User: How can a small helical binder grip a surface that mixes exposed aromatic rings with many lysines and arginines? The target is an archaeal single-stranded DNA binding protein with an Ssb-like OB fold.

Target sequence: MKVKELREGMRKVNIDGTIKDLSEPKTVNLKSGERAKIVEAKFEDDSGSINLTLWDERGEEVKEGLKVRIENGYVNSFRGELRLNVGKYGKITILEK

Starting 63-residue minibinder: NNPAENMTEEEYRLAYLYLWYLIHAGEAAAARRFLDMLDTPKFQEDIDYARRRLEELERELAQ

Folding the sequences together gives this model.
């Protein structure tokens, strides 16, 4: 599967790519009292680039430029921009080079 | 709970992204709470799709 093939509403996405533009971790403190950790980046392959969201522990070992495998990701959008997400049941595995 | 009318754009963006995290995590009660907080006319286009997905999750859990 390639980044350019991703569409809003996709689930159980399995895809390989490279981490770019990795953000600092951010703790989200919502008015509801919920607290979560988010790391944002770009995820790219030879077909394109997409926004990436890594929730909680999924973002902890990822570093700029790593090649990774995402399993059971999901695709949503915000204001017309597609986002690939690794949530509670998703996995991100470092493919080390 | 607090209406989204007073949220900054970044606060709203993060809440919306977290709503989707909760839906895909199967956390229906928490997702409903976030949806209700975000469900104002100001954000209706953003929320309608998430509402459908959450309603599907809630029906699954009621079985």
């Amino acid at each position: 599967m390639k980044v350019k093939e991703l569409r809003e509403g996709m689930r159980k996405v399995n895809i390989d790519g490279t981490i770019k533009d990795l953000s600092e971790p951010k703790t989200v403190n919502l008015k509801s009292g919920e607290r979560a950790k988010i790391v944002e980046a770009k995820f790219e392959d030879d077909s394109g680039s997409i926004n990436l969201t890594l929730w909680d522990e999924r973002g902890e070992e990822v570093k700029e430029g790593l090649k990774v495998r995402i399993e059971n990701g999901y695709v949503n959008s915000f204001r017309g921009e597609l986002r690939l997400n690794v949530g509670k049941y998703g996995k991100i595995t470092i493919l080390e080079k | 709970n607090n209406p989204a009318e007073n949220m900054t754009e970044e606060e709203y963006r993060l809440a919306y992204l977290y709503l989707w995290y909760l839906i895909h995590a199967g956390e229906a009660a928490a997702a409903r709470r976030f949806l209700d907080m975000l469900d104002t006319p100001k954000f209706q286009e953003d929320i309608d799709y998430a509402r459908r997905r959450l309603e599907e999750l809630e029906r699954e859990l009621a079985q």

Model: It has to cover nonpolar patches while accommodating the charges around them. Every structure here is a computed model, and every binding outcome is a prediction rather than a measurement. Each trial mutates the best binder so far, called the parent, and is compared with it.

User: Binder loop residue Phe43 only grazes target Arg79. What does tyrosine in its place do to binding?

Model: Nothing notable; predicted binding holds steady. Tyrosine rests more fully against that arginine, but the parent stays.

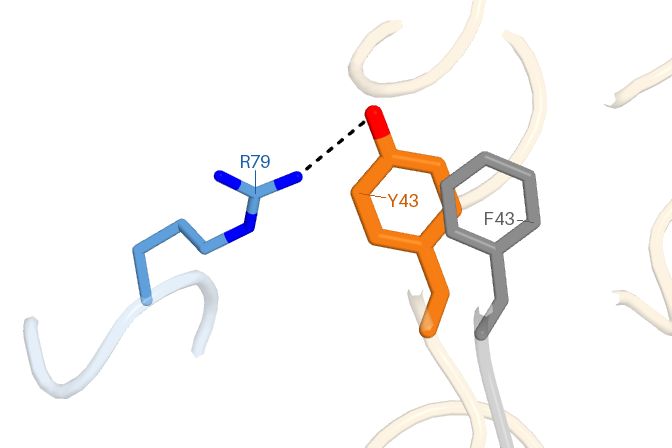
Tyrosine (orange) in place of Phe43 (gray), with target Arg79 (blue). Dashes in these pictures mark polar contacts in a single prediction; the text goes by what most predictions agree on, which may be fewer bonds.

User: Tyr21, in the binder's first helix, lies against target Trp55, Gly87 and Lys88, and its backbone hydrogen-bonds to target Tyr74. Does phenylalanine in its place make the binder less effective?

Model: No, it is predicted to be equally effective. Phenylalanine keeps those contacts and also touches target Arg58, so the hydroxyl seems dispensable here.

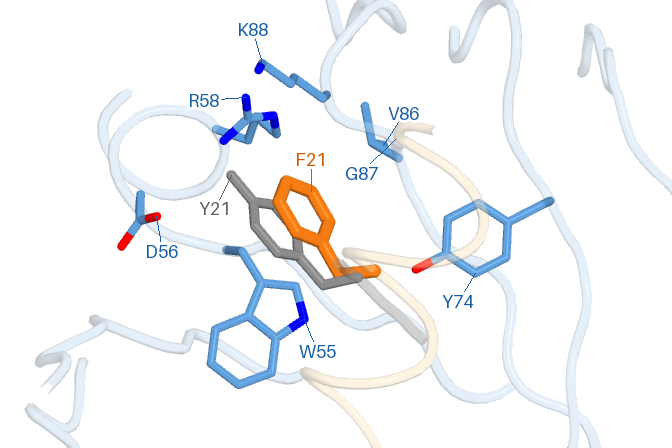
Phenylalanine in place of Tyr21, with target Trp55, Arg58, Gly87 and Lys88.

User: Phe34, in the binder's second helix, touches target Leu30 and Ser32. With tyrosine in its place, which way does binding move?

Model: Neither way, as modelled. Tyrosine keeps the leucine contact and loses the serine, with no apparent benefit from its hydroxyl.

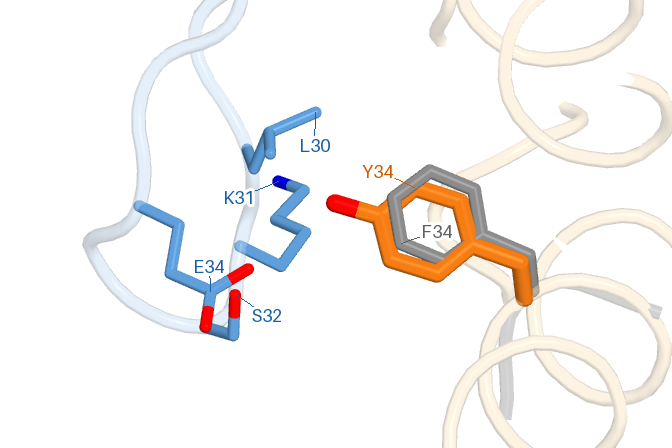
Tyrosine in place of Phe34, with target Leu30 and Ser32.

User: What does alanine in place of Tyr21 do, removing the ring that meets target Trp55, Gly87 and Lys88?

Model: It weakens predicted binding. Alanine reaches only the tryptophan, and this parent probably cannot make up for the lost contacts.

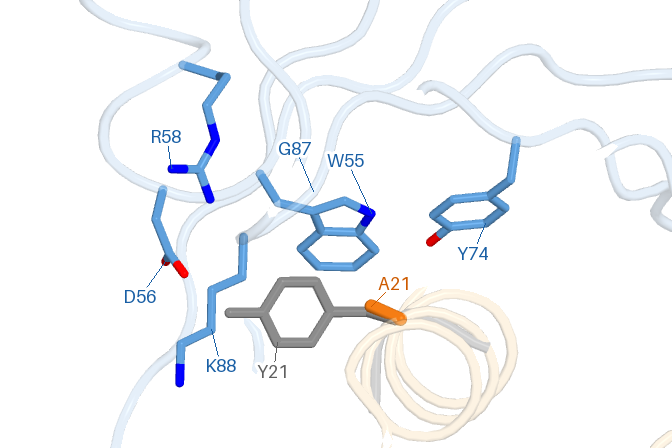
Alanine in place of Tyr21, with target Trp55, Gly87 and Lys88.

User: His24, in the binder's first helix, contacts target Arg11 and Tyr74. Is the binder less effective with asparagine in its place?

Model: No, it is expected to bind about as well. Asparagine retains only the tyrosine contact, suggesting that touching the arginine adds little.

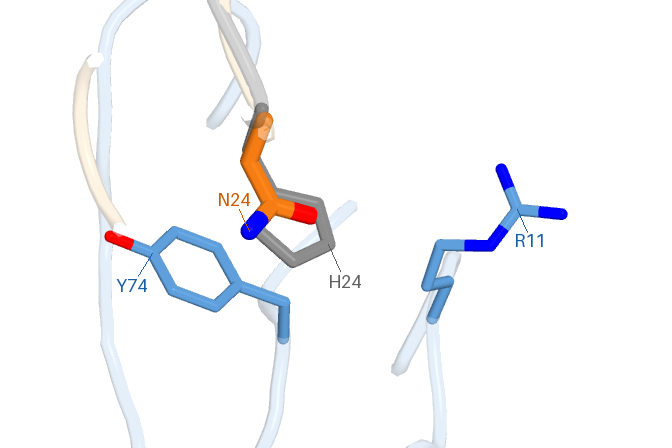
Asparagine in place of His24, with target Arg11 and Tyr74.

User: Tyr12, on the same helix, leans on target Phe78. What does glutamine in its place do?

Model: Predicted binding holds steady. Glutamine makes no lasting target contact, so this parent apparently manages without the ring.

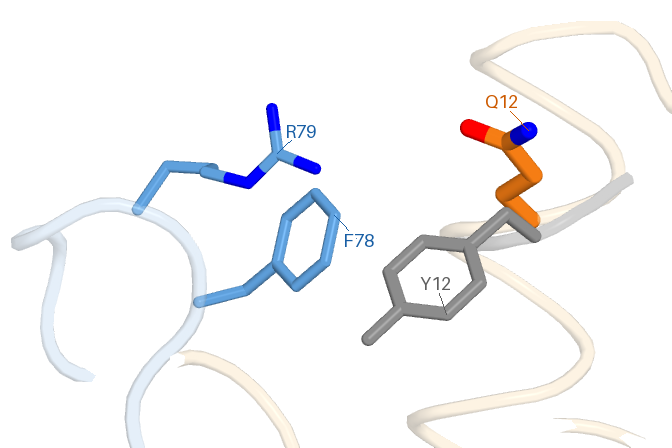
Glutamine in place of Tyr12, with target Phe78 and Arg79.

User: Which way does binding move with valine in place of Tyr21, the ring beside target Trp55, Gly87 and Lys88?

Model: Sharply downward, in the prediction. No reliable bound arrangement emerges, so there are no contacts to interpret. Valine branches at its beta carbon, next to the backbone, which may strain the helix or fit this site poorly.

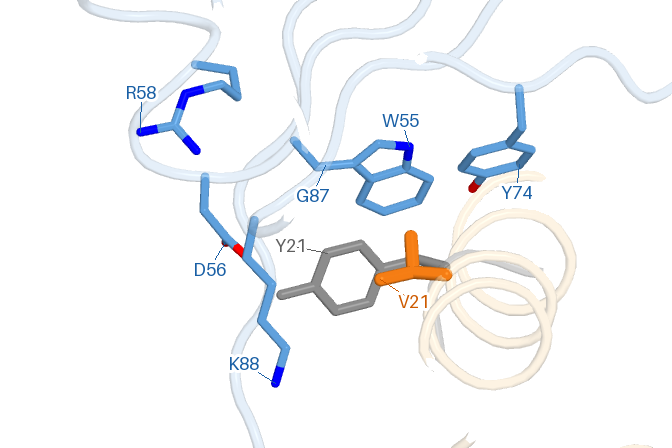
Valine in place of Tyr21, with target Trp55, Gly87 and Lys88.

User: Does isoleucine in place of Tyr12, the neighbor of target Phe78, make the binder less effective?

Model: No, computed binding is about equal. Isoleucine has no persistent target contact. Elsewhere, binder Phe43 settles against target Phe78 and Arg79 while binder Asp46 loses its salt bridge to that arginine, changes that may offset each other.

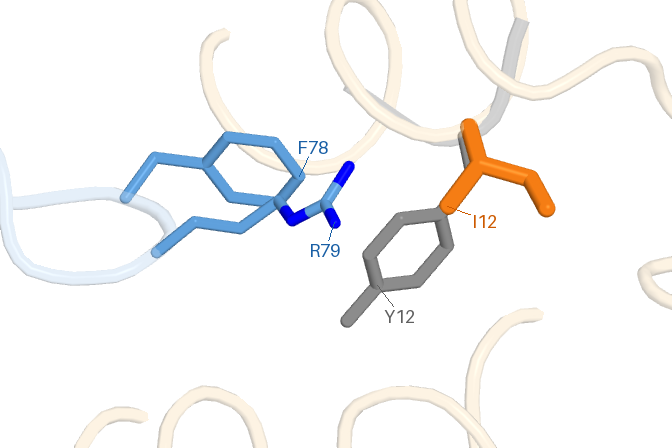
Isoleucine in place of Tyr12, with target Phe78 and Arg79.

User: Asn2, in the binder's opening loop, has no regular partner on the target. Which way does tyrosine in its place shift binding?

Model: No shift is predicted. Tyrosine touches target Lys31 and hydrogen-bonds to it through the binder backbone, but contacts from a potentially mobile chain end may be worth little. The starting design remains the parent.

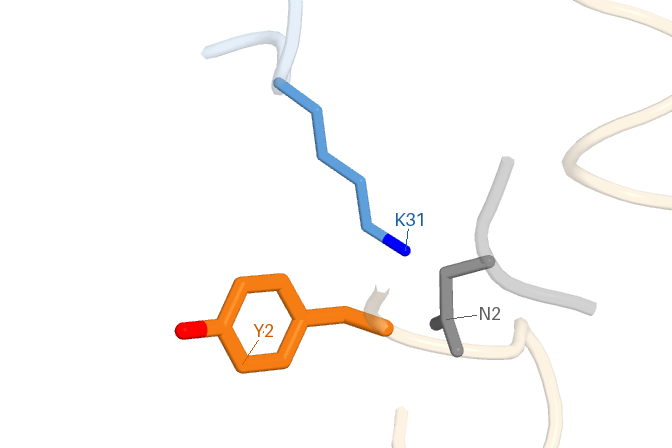
Tyrosine in place of Asn2, with target Lys31.

User: What do leucine in place of Tyr18 and lysine in place of Tyr49 do together? Tyr18, in the binder's first helix, contacts target Leu30, Glu34, Ala36 and Trp55, hydrogen-bonding to the glutamate. Tyr49, in its third, just brushes target Glu8.

Model: They strengthen predicted binding, and this variant becomes the parent. Leu18 nestles against target Val28 and Trp55, while Lys49 forms a salt bridge with target Glu8. Binder Tyr21 also gains a hydrogen bond to target Arg58, though binder Asp46 loses its salt bridge. Better nonpolar fit and the new charge pair are both plausible causes, and neither mutation can be credited alone.

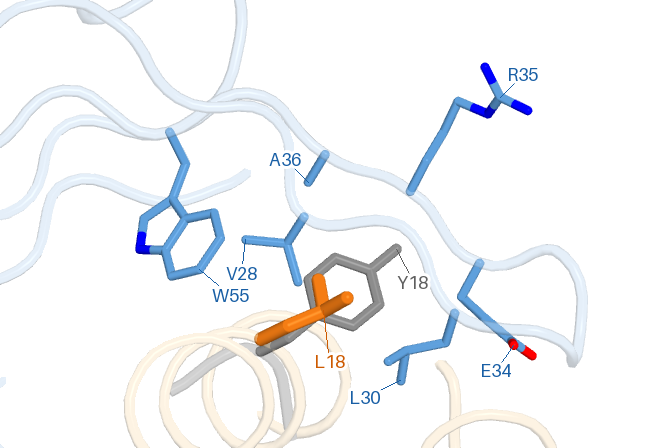
Leucine in place of Tyr18, with target Val28, Leu30, Glu34 and Trp55.

User: Binder Tyr21 now touches target Ala36, Trp55, Gly87 and Lys88, and hydrogen-bonds to target Asp56 and Arg58. Does asparagine in its place make the binder less effective?

Model: No, it is predicted to do about as well, and the parent stays. Asparagine keeps only the tryptophan contact, much as alanine does in the earlier parent, so the contacts do not explain why it is tolerated.

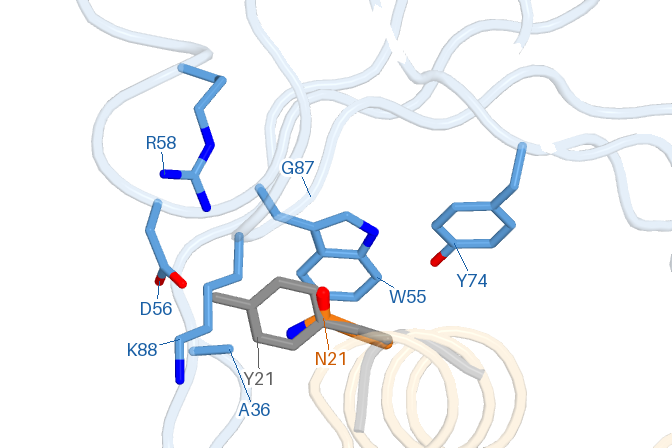
Asparagine in place of Tyr21, with target Trp55, Asp56 and Arg58.

User: Take isoleucine in place of that same Tyr21, plus tyrosine in place of Phe43, which now rests on target Phe78 and Arg79. Which way does binding go?

Model: Steeply downward, as computed, with no dependable placement of the binder. Isoleucine is beta-branched like valine, making it the likelier cause, although this trial alone cannot separate the mutations.

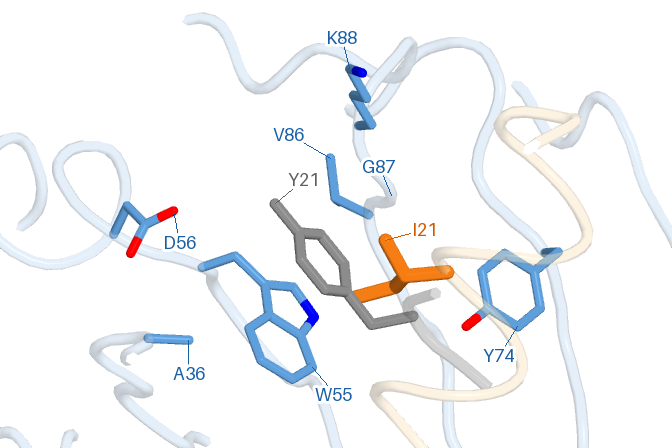
Isoleucine in place of Tyr21, with target Trp55, Asp56 and Lys88.

User: Asp46, in the binder's third helix, touches target Phe78 and hydrogen-bonds to the backbone of target Arg79. What does arginine in its place do?

Model: It greatly weakens predicted binding, and the modelled arrangement is uncertain. Arginine probably forfeits the hydrogen bond while bringing bulk and positive charge close to the target's own arginine.

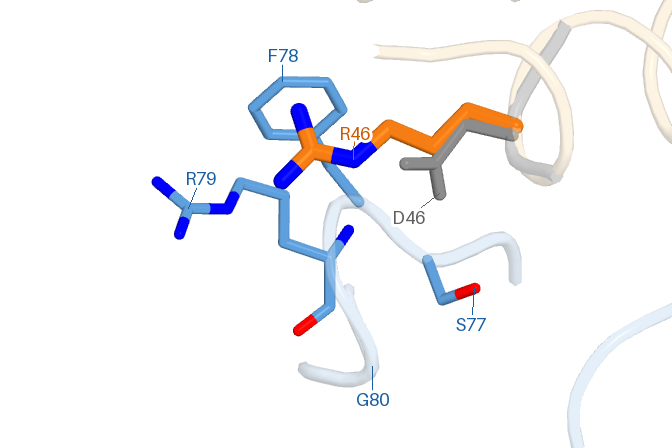
Arginine in place of Asp46, overlaid on the parent's pose, with target Phe78 and Arg79.

User: Trp20, in the binder's first helix, covers target Asn76. Is the binder less effective with leucine in its place?

Model: Yes, it is predicted to be less effective. Leucine only skims target Asn76 and Ser77, and is probably too small to replace the broad indole ring.

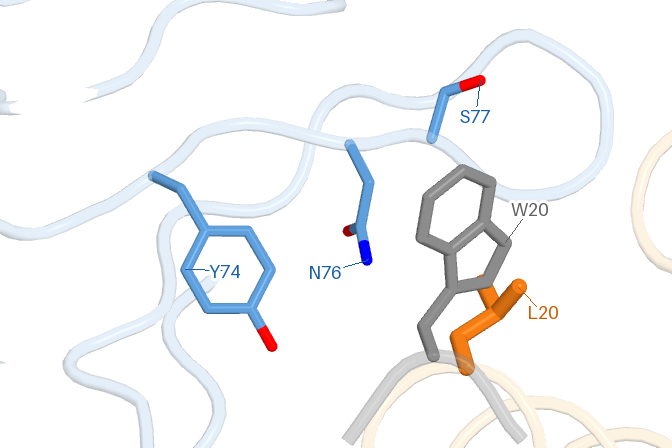
Leucine in place of Trp20, with target Tyr74, Asn76 and Ser77.

User: In this parent, which way does binding move with just tyrosine in place of Phe43, against target Phe78 and Arg79?

Model: Upward: predicted binding improves, and Tyr43 joins the parent. Its partners are unchanged, so the contacts offer no clear explanation. The same mutation is neutral in the starting design, suggesting that its value depends on its surroundings. This result also points to isoleucine as the trouble in the earlier pair.

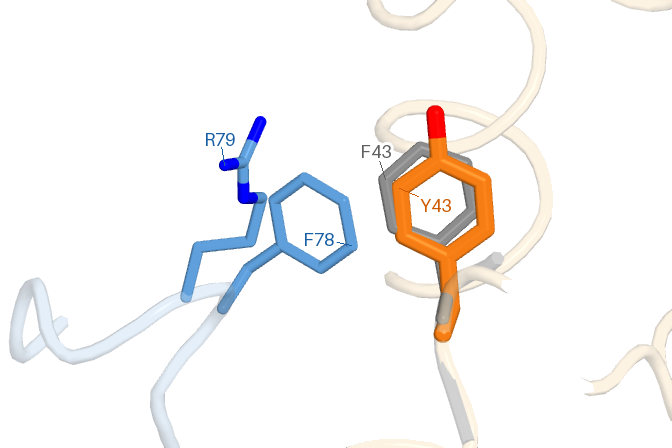
Tyrosine in place of Phe43, with target Phe78 and Arg79.

User: Binder Tyr12 still lies against target Phe78. What does valine in its place do?

Model: It weakens modelled binding. Valine loses the contact, but so do glutamine and isoleucine, without penalty. The different parent or valine's poor fit in helices may account for the cost.

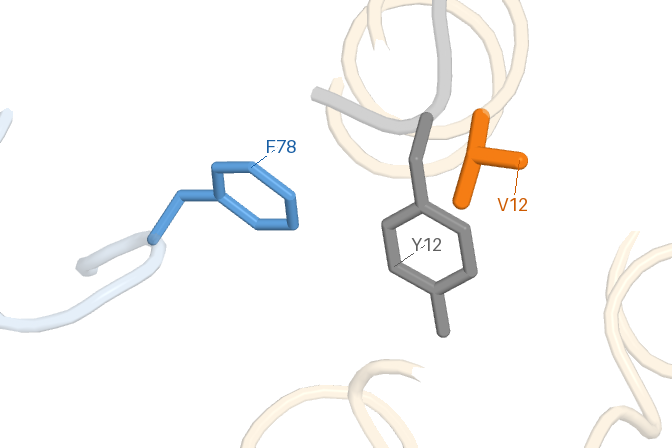
Valine in place of Tyr12, with target Phe78.

User: Do threonine in place of Tyr21 and alanine in place of His24 make the binder less effective? The tyrosine contacts target Trp55, Gly87 and Lys88 and hydrogen-bonds to target Asp56; the histidine meets target Arg11 and Tyr74.

Model: Yes, far less effective, by prediction. Threonine hydrogen-bonds to target Trp55 and Tyr74 but loses the ring's other partners, and alanine keeps only target Tyr74. Beta branching may again be responsible, though neither mutation is isolated.

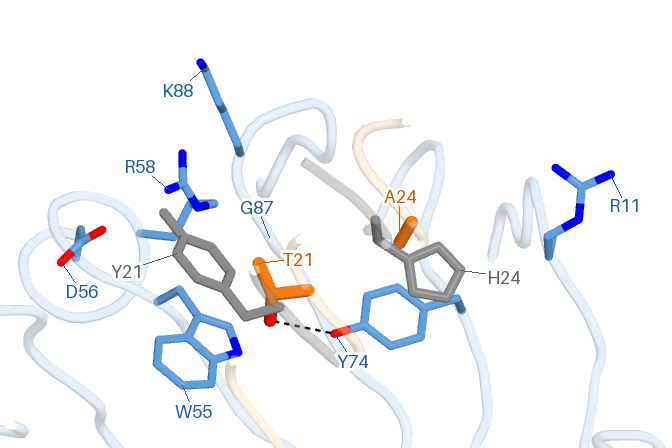
Threonine in place of Tyr21 and alanine in place of His24, with target Arg11, Trp55 and Tyr74.

User: Binder Phe34 now touches only target Leu30. With asparagine in its place, which way does binding move?

Model: Upward: computed binding improves, and Asn34 is carried forward. It retains the leucine contact and hydrogen-bonds to target Ser32 and Glu34, so a compact amide likely suits this polar edge better than either aromatic ring. Binder Tyr21 also hydrogen-bonds to target Arg58 again.

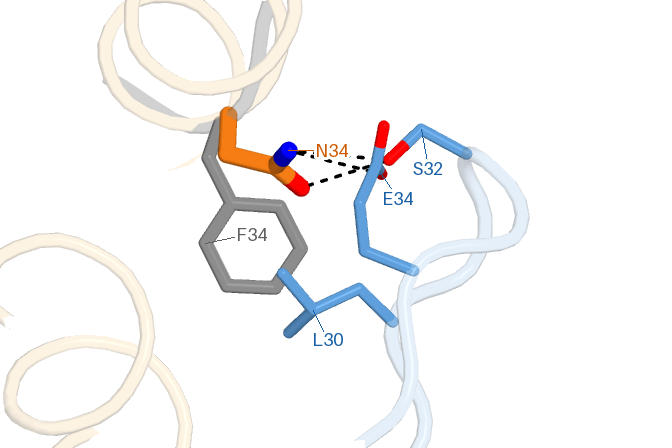
Asparagine in place of Phe34, with target Leu30, Ser32 and Glu34.

User: Leu17, in the binder's first helix, sits against target Trp55 and Arg83. What does glutamine in its place do?

Model: Nothing notable is predicted, so leucine stays. Glutamine keeps both contacts and adds a hydrogen bond to target Thr53, which may only repay the cost of taking its amide out of water.

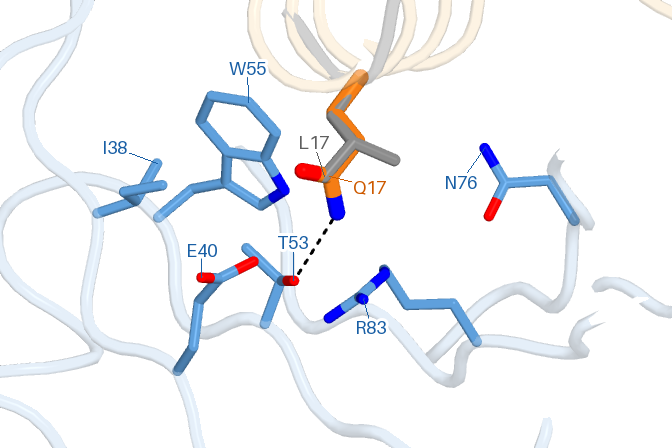
Glutamine in place of Leu17, with target Thr53, Trp55 and Arg83.

User: Which design is best overall?

Model: The one with leucine in place of Tyr18, asparagine in place of Phe34, tyrosine in place of Phe43 and lysine in place of Tyr49. It is predicted to bind far better than the start, with a confidently modelled interface.

Its sequence: NNPAENMTEEEYRLAYLLLWYLIHAGEAAAARRNLDMLDTPKYQEDIDKARRRLEELERELAQ

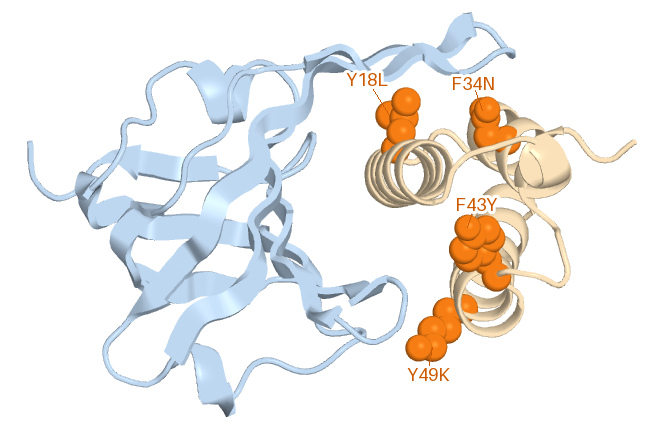
The final complex, with the target pale blue, the binder pale orange and side chains that differ from the start as orange spheres.

User: What does this target want from a binder?

Model: The predictions favor a first helix that lays Leu17, Leu18 and Tyr21 around target Trp55, with the large ring of binder Trp20 over target Asn76. Binder position 21 also accepts phenylalanine or asparagine in the parents where they are tried. Around target Phe78 and Arg79, the favored binder residues are Tyr12, Tyr43 and the short, acidic Asp46.

At the edges, the models favor matched polar groups: binder Asn34 beside target Ser32 and Glu34, and binder Lys49 opposite target Glu8, although that lysine and Leu18 are supported only as a pair.

On the binder, the predictions argue against alanine and especially beta-branched residues at 21, arginine at 46, leucine at 20 and valine at 12.